Biochemist: The target is a bacterial glyoxalase, and the binder is an 88-residue minibinder.

Target sequence: MSIIGMNHAVLYVRDARVHKDFYSRVLGFTTNIEDSNGQFVFMRAPNSSNHHDVAFFSVGGHASPSTAGRQSVGLYHIAWEVETLAELEETKKTLEREGCLVGASDHGVNKSLYAVDPDGIEFEVMWLTPEKFWGDSETSAVIEPLDLEGEIEKFGRDLKGGS

Starting binder: MSDEEIDEKARRASKKISDILGVSEEEVERVLKKMLKIRFSDDLRILAQSLLYRLVKLNPDAIGDYGYLSESEKEEIRRRIEEAIAAA

Backbone model:
Amino acid sequence: MSIIGMNHAVLYVRDARVHKDFYSRVLGFTTNIEDSNGQFVFMRAPNSSNHHDVAFFSVGGHASPSTAGRQSVGLYHIAWEVETLAELEETKKTLEREGCLVGASDHGVNKSLYAVDPDGIEFEVMWLTPEKFWGDSETSAVIEPLDLEGEIEKFGRDLKGGS
Amino acid sequence: MSDEEIDEKARRASKKISDILGVSEEEVERVLKKMLKIRFSDDLRILAQSLLYRLVKLNPDAIGDYGYLSESEKEEIRRRIEEAIAAA
Repeated sequence: MSIIGMNHAVLYVRDARVHKDFYSRVLGFTTNIEDSNGQFVFMRAPNSSNHHDVAFFSVGGHASPSTAGRQSVGLYHIAWEVETLAELEETKKTLEREGCLVGASDHGVNKSLYAVDPDGIEFEVMWLTPEKFWGDSETSAVIEPLDLEGEIEKFGRDLKGGS
Repeated sequence: MSDEEIDEKARRASKKISDILGVSEEEVERVLKKMLKIRFSDDLRILAQSLLYRLVKLNPDAIGDYGYLSESEKEEIRRRIEEAIAAA
């Protein structure tokens, strides 16, 4: 028996329809299943062959924010992957326009954008550097501000990431 | 902006941001300088947010217990950092 990968994430959120609109408009996800009363939504990433990559279950507008990472353990962020640096650049522009971009880091093995969803839950959008270019980054923690223009000059806009 | 102008702006801003966050002037200056030189964002709000995000992530004791602050308290800190960068 072997696990072949992570399949999907399911989040409790204040309002599943708010997250449907956000993921659709900002990240290009499509809806597979939506409860007629707004209790849940199942969504697929743009080019995914999965039935759903994420789902949202409503807990109501008065739900307390997550305390994960403050006084308790829990989920830090979910990471989504794009195929090219051009797509990462376009995502950065979209996240900036939406006002939800909170950071961007170069980890060597991947180039990452960090943002928050409508309930303040962090997510990442990243490009996986092809493995042949990892070098020392494969075994070392690297966290530098992302020079996206520089990475595009280095690798090109269309180089497919190594996932 | 020239590299000299960027260096001076980062130096001027780093003292105030260091006082706000409790992170060394040297580390603030290093990170802010790099972010300005790579043109991290044309939106000063995003620049300030991203500087804050990185500095508190790498310095978990920065500004005491940042993670325990309310969202409005975090936003006030981001705004003070934005103002420090703009004024420099």

How does it sit?

Structural biologist: Every structure and outcome here comes from computation rather than measurement. The binder's second helix meets a target loop, with Arg30 and Lys34 forming salt bridges to the target's Glu144. Binder Phe40 reaches target Lys92 and Ala104. From the third helix, Tyr53 lies against the target's strands, while Arg54 and Leu58 meet the loop.

Biochemist: What happens on changing arginine 54 to isoleucine?

Structural biologist: A large predicted gain, making this variant the parent, the design to beat. Arginine hydrogen-bonded to the backbone of target Ile143 and touched Glu144 and Pro145. Isoleucine keeps only Pro145, and binder Ser41 loses its hydrogen bond to target Glu96. A nonpolar side chain probably suits the proline ring better than a charged one.

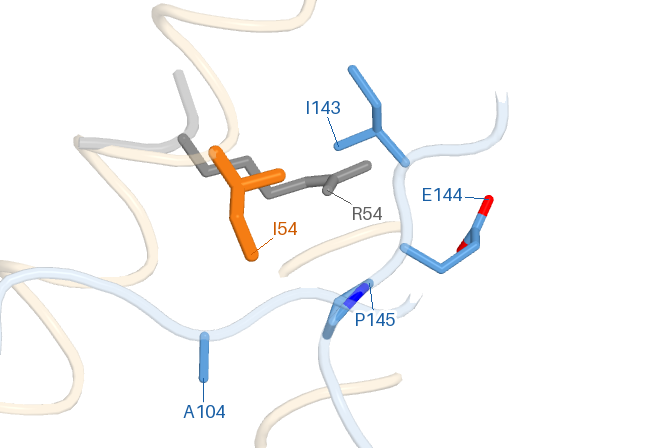
Arginine 54 to isoleucine near target Ile143, Glu144 and Pro145, with the old side chain gray, the new one orange and target residues blue. Each close-up shows one of several predicted models, with close polar atoms joined by dashes; the text goes by what most predictions agree on, which may be fewer bonds.

Biochemist: And glycine 64 to proline?

Structural biologist: It is predicted to be tolerated, with no real change, so the parent stays. Glycine only grazed target Arg70, and proline makes no lasting contact.

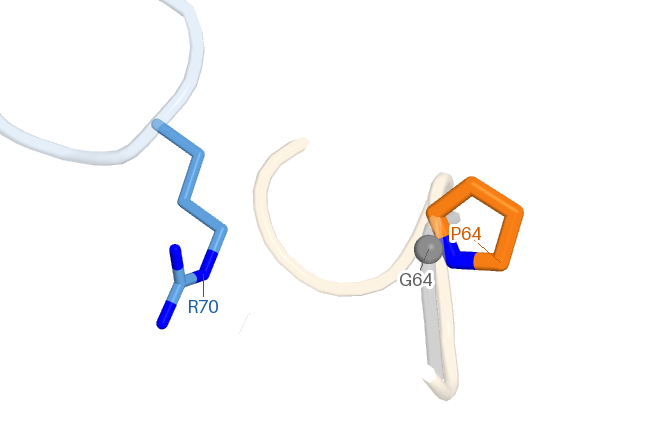
Glycine 64 to proline, with target Arg70.

Biochemist: What about isoleucine 54 to leucine?

Structural biologist: That is predicted to be advantageous, and it becomes the parent. Leucine rests against target Glu144 as well as Pro145, and binder Phe40 picks up packing on target Lys92. Branching farther from the backbone may fit this loop better, and leucine generally suits helices.

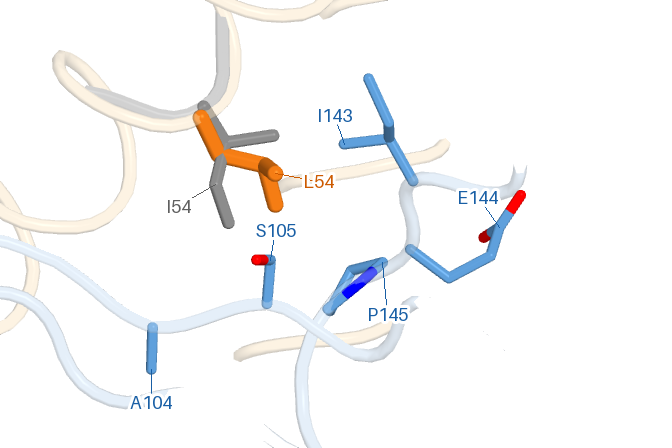
Isoleucine 54 to leucine, with target Ala104, Ser105, Ile143, Glu144 and Pro145.

Biochemist: Phenylalanine 40 to valine, together with proline 60 to methionine?

Structural biologist: The predicted loss is large. Valine keeps the backbone hydrogen bond to target Lys92 but not the ring's packing on Lys92 and Ala104. Methionine loses proline's backbone hydrogen bond to target Arg70, and binder Lys57 loses one to target Tyr114. Either replacement could be responsible.

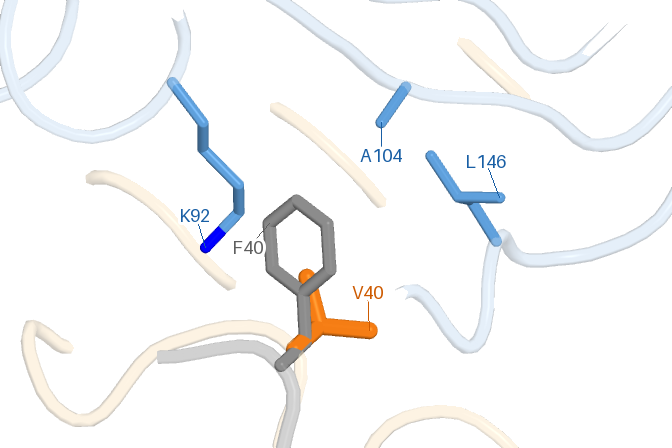
Phenylalanine 40 to valine, with target Lys92, Ala104 and Leu146.

Biochemist: How does leucine 58 to serine fare?

Structural biologist: It is predicted to be damaging. Both residues touch target Ile143, but a small, polar serine presumably covers that hydrophobic side chain less well.

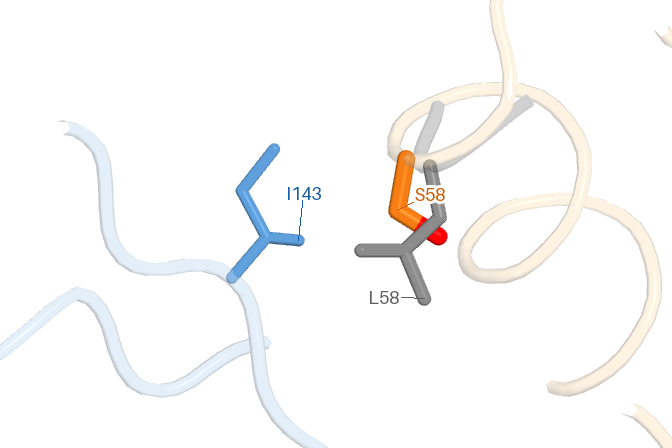
Leucine 58 to serine, with target Ile143.

Biochemist: And phenylalanine 40 to leucine?

Structural biologist: A predicted loss. Leucine keeps the backbone bond to target Lys92 and still reaches Ala104, but no longer packs on Lys92. Binder Ser41 regains its bond to target Glu96, without rescuing the variant. The phenyl ring seems to span this patch better.

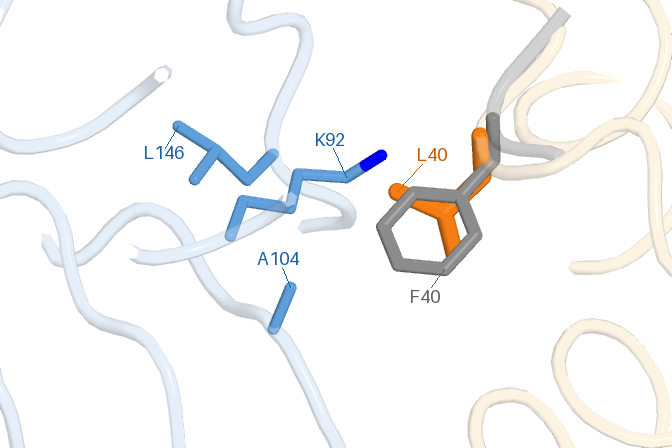
Phenylalanine 40 to leucine, with target Lys92, Ala104 and Leu146.

Biochemist: What does isoleucine 63 to proline do?

Structural biologist: It is predicted to be severely damaging. Both residues merely brush target Arg70, but neighbors shift. Binder Gly64 loses a backbone hydrogen bond to Arg70, and binder Lys57 leaves target Tyr114 and Ile143 for Tyr76 and Glu122. Proline may distort the fourth helix.

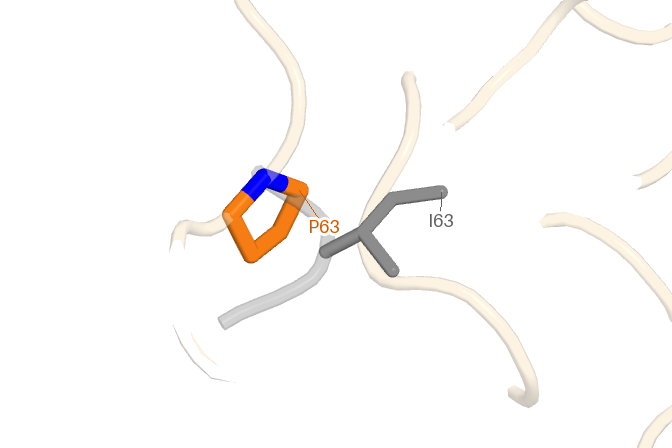
Isoleucine 63 to proline, with no target residue near enough to draw.

Biochemist: Lysine 57 to tryptophan?

Structural biologist: That brings a predicted loss. Lysine hydrogen-bonded to target Tyr114 and lay against Ile143. Tryptophan touches both and adds His107, but the hydrogen bond goes, as does binder Phe40's packing on target Lys92. Bulk appears a poor substitute for a flexible chain with a polar tip.

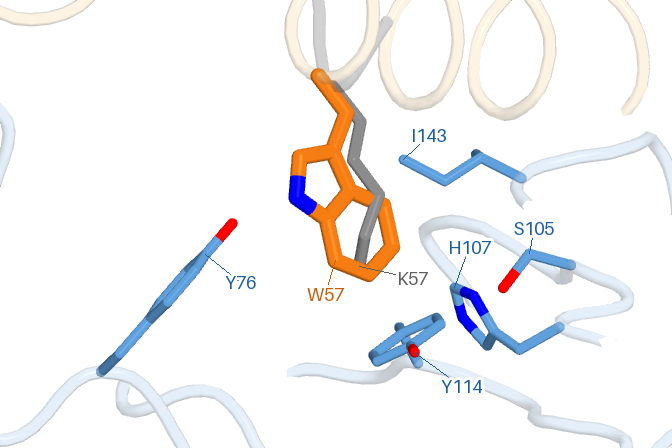
Lysine 57 to tryptophan, with target Tyr76, His107, Tyr114 and Ile143.

Biochemist: How about leucine 54 to valine?

Structural biologist: A large predicted loss. Valine touches target Pro145 but not Glu144, and binder Gly64 loses its bond to target Arg70. Isoleucine also touched only Pro145, so contacts alone don't explain the size. Valine may simply be too short to fill the space.

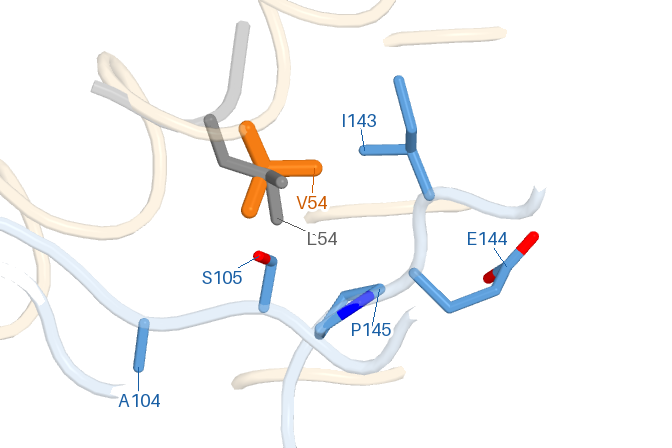
Leucine 54 to valine, with target Ala104, Ser105, Ile143, Glu144 and Pro145.

Biochemist: Tyrosine 53 to asparagine, with proline 60 to arginine?

Structural biologist: The pair is predicted to be highly damaging. Tyrosine covered target Val102, Gly103, Tyr114 and Glu122 and hydrogen-bonded to Glu122, while proline's backbone bonded to target Arg70. The variant cannot be placed reliably, so its contacts are unknown. Losing the ring is a plausible cause, but the arginine could contribute.

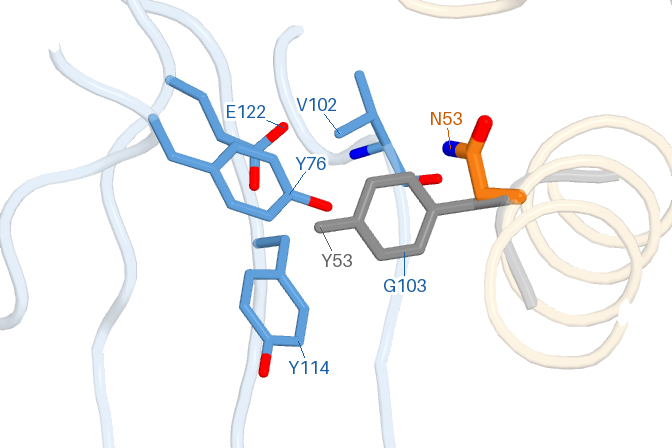
Tyrosine 53 to asparagine, overlaid on the parent's pose, with target Val102, Gly103, Tyr114 and Glu122.

Biochemist: Arginine 30 to valine, plus arginine 39 to histidine?

Structural biologist: Together they give a predicted loss. Valine gives up the salt bridge to target Glu144, and binder Gly64 loses its bond to target Arg70. Position 39 has no stable contact before or after. The missing bridge is the likelier cause, though both replacements remove positive charge near an acidic loop.

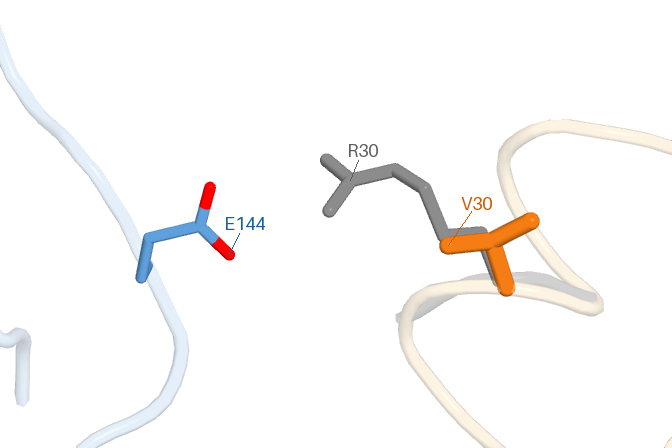
Arginine 30 to valine, with target Glu144.

Biochemist: Isoleucine 38 to alanine, with tyrosine 68 to phenylalanine?

Structural biologist: A predicted gain, and both pass into the new parent. Position 38 still touches target Asp147, and position 68 still touches target Gln71. Binder Val31 now reaches target Pro145, while binder Gly64 loses its bond to target Arg70. Alanine may let the second helix settle closer, but neither replacement can be credited alone.

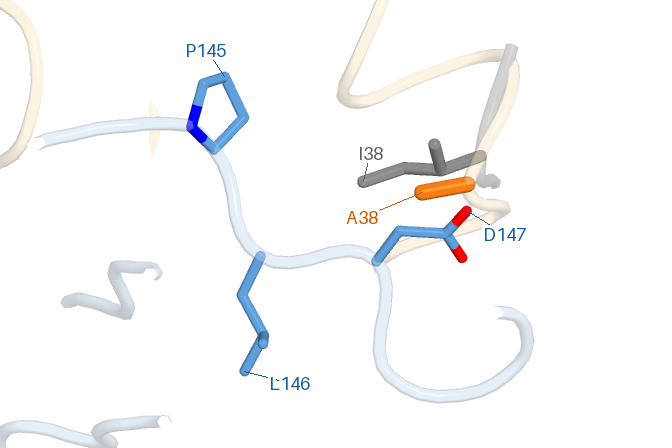
Isoleucine 38 to alanine, with target Pro145, Leu146 and Asp147.

Biochemist: What of phenylalanine 40 to tyrosine and tyrosine 53 to histidine?

Structural biologist: They are predicted to be damaging. Tyr40 adds a hydrogen bond to the backbone of target Ala104 but stops packing on Lys92. His53 keeps the hydrogen bond to target Glu122 but no longer packs against it, and binder Val31 leaves target Pro145. Hydrogen bonding apparently fails to offset lost packing, though the two replacements' effects can't be separated.

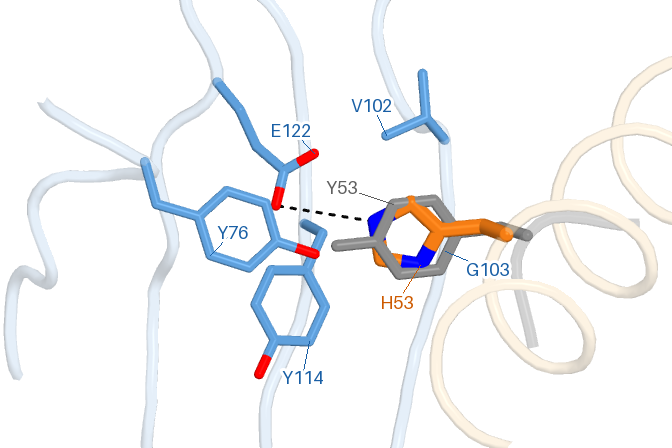
Tyrosine 53 to histidine, with target Val102, Gly103, Tyr114 and Glu122.

Biochemist: Serine 50 to phenylalanine, with glutamate 71 to phenylalanine?

Structural biologist: The predicted loss is large. Serine lightly touched target Val102 and Gly103, whereas the ring lies along Leu101 through Ala104. Binder position 71 has no persistent contact either way. The ring at 50 may wedge the surfaces apart, or losing the glutamate may unsettle the binder itself.

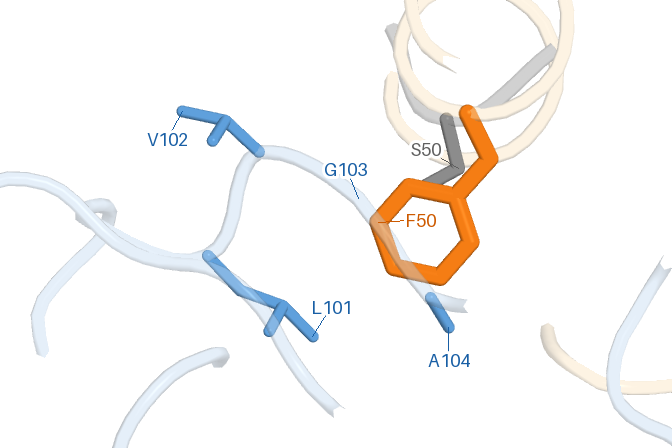
Serine 50 to phenylalanine, with target Leu101, Val102, Gly103 and Ala104.

Biochemist: And serine 50 to tyrosine, with tyrosine 53 to alanine?

Structural biologist: That is predicted to be strongly damaging. Tyr50 rests on target Gly103 and Ala104 and hydrogen-bonds to the backbone of Leu146. Ala53 only skims target Val102, giving up the other strand contacts, and binder Lys57 loses its bond to target Tyr114. A ring one turn away seems unable to stand in for Tyr53, and may itself crowd the interface.

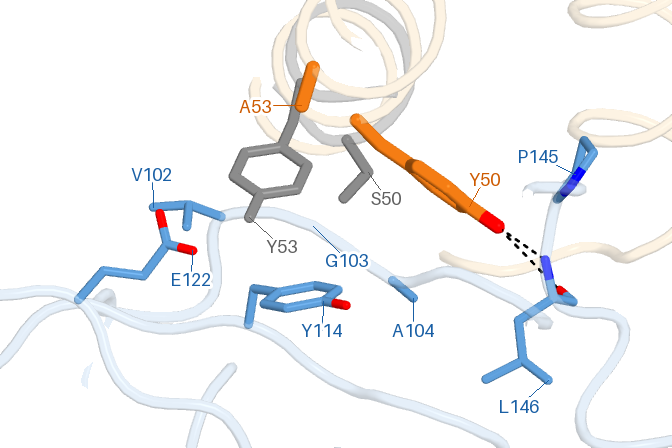
Tyrosine 53 to alanine and serine 50 to tyrosine, with target Val102, Gly103, Ala104, Tyr114, Glu122 and Leu146.

Biochemist: What about alanine 38 to aspartate?

Structural biologist: It is predicted to be tolerated, and the parent stays. Aspartate still touches target Asp147, now bringing like charges together. Binder Val31 and Met35 leave target Pro145, and binder Lys34 loses its salt bridge to target Glu144. The contacts don't explain why this costs so little.

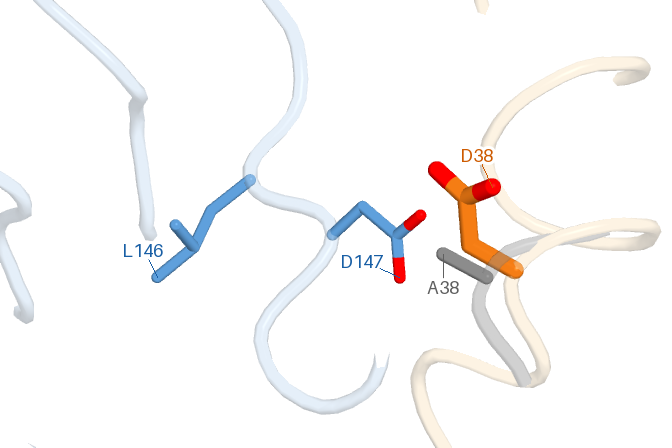
Alanine 38 to aspartate, with target Leu146 and Asp147.

Biochemist: Which design comes out best?

Structural biologist: The one carrying arginine 54 to leucine, isoleucine 38 to alanine and tyrosine 68 to phenylalanine. It shows a large predicted gain over the start, with a confidently modelled interface.

Final binder: MSDEEIDEKARRASKKISDILGVSEEEVERVLKKMLKARFSDDLRILAQSLLYLLVKLNPDAIGDYGFLSESEKEEIRRRIEEAIAAA

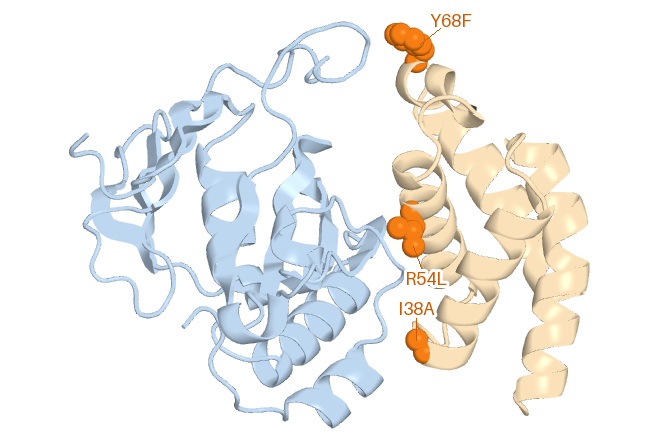
The final complex, with the target pale blue, the binder pale orange and side chains that differ from the start as orange spheres.

Biochemist: So what does this target want from a binder?

Structural biologist: The predictions favor hydrophobic cover on the target loop, with leucine at binder position 54 against Pro145 and Leu58 against Ile143. They favor phenylalanine at 40 across target Lys92 and Ala104, and lysine at 57 bonding to target Tyr114. Less certainly, because these changed only in pairs, they favor tyrosine at 53 over the strands, arginine at 30 opposite target Glu144, proline at 60, and Ala38 combined with Phe68.

They disfavor arginine or valine at 54, serine at 58, leucine at 40, tryptophan at 57 and proline at 63, and probably large rings at 50. Throughout, a well-fitting side chain seems to matter more than one that simply adds contacts.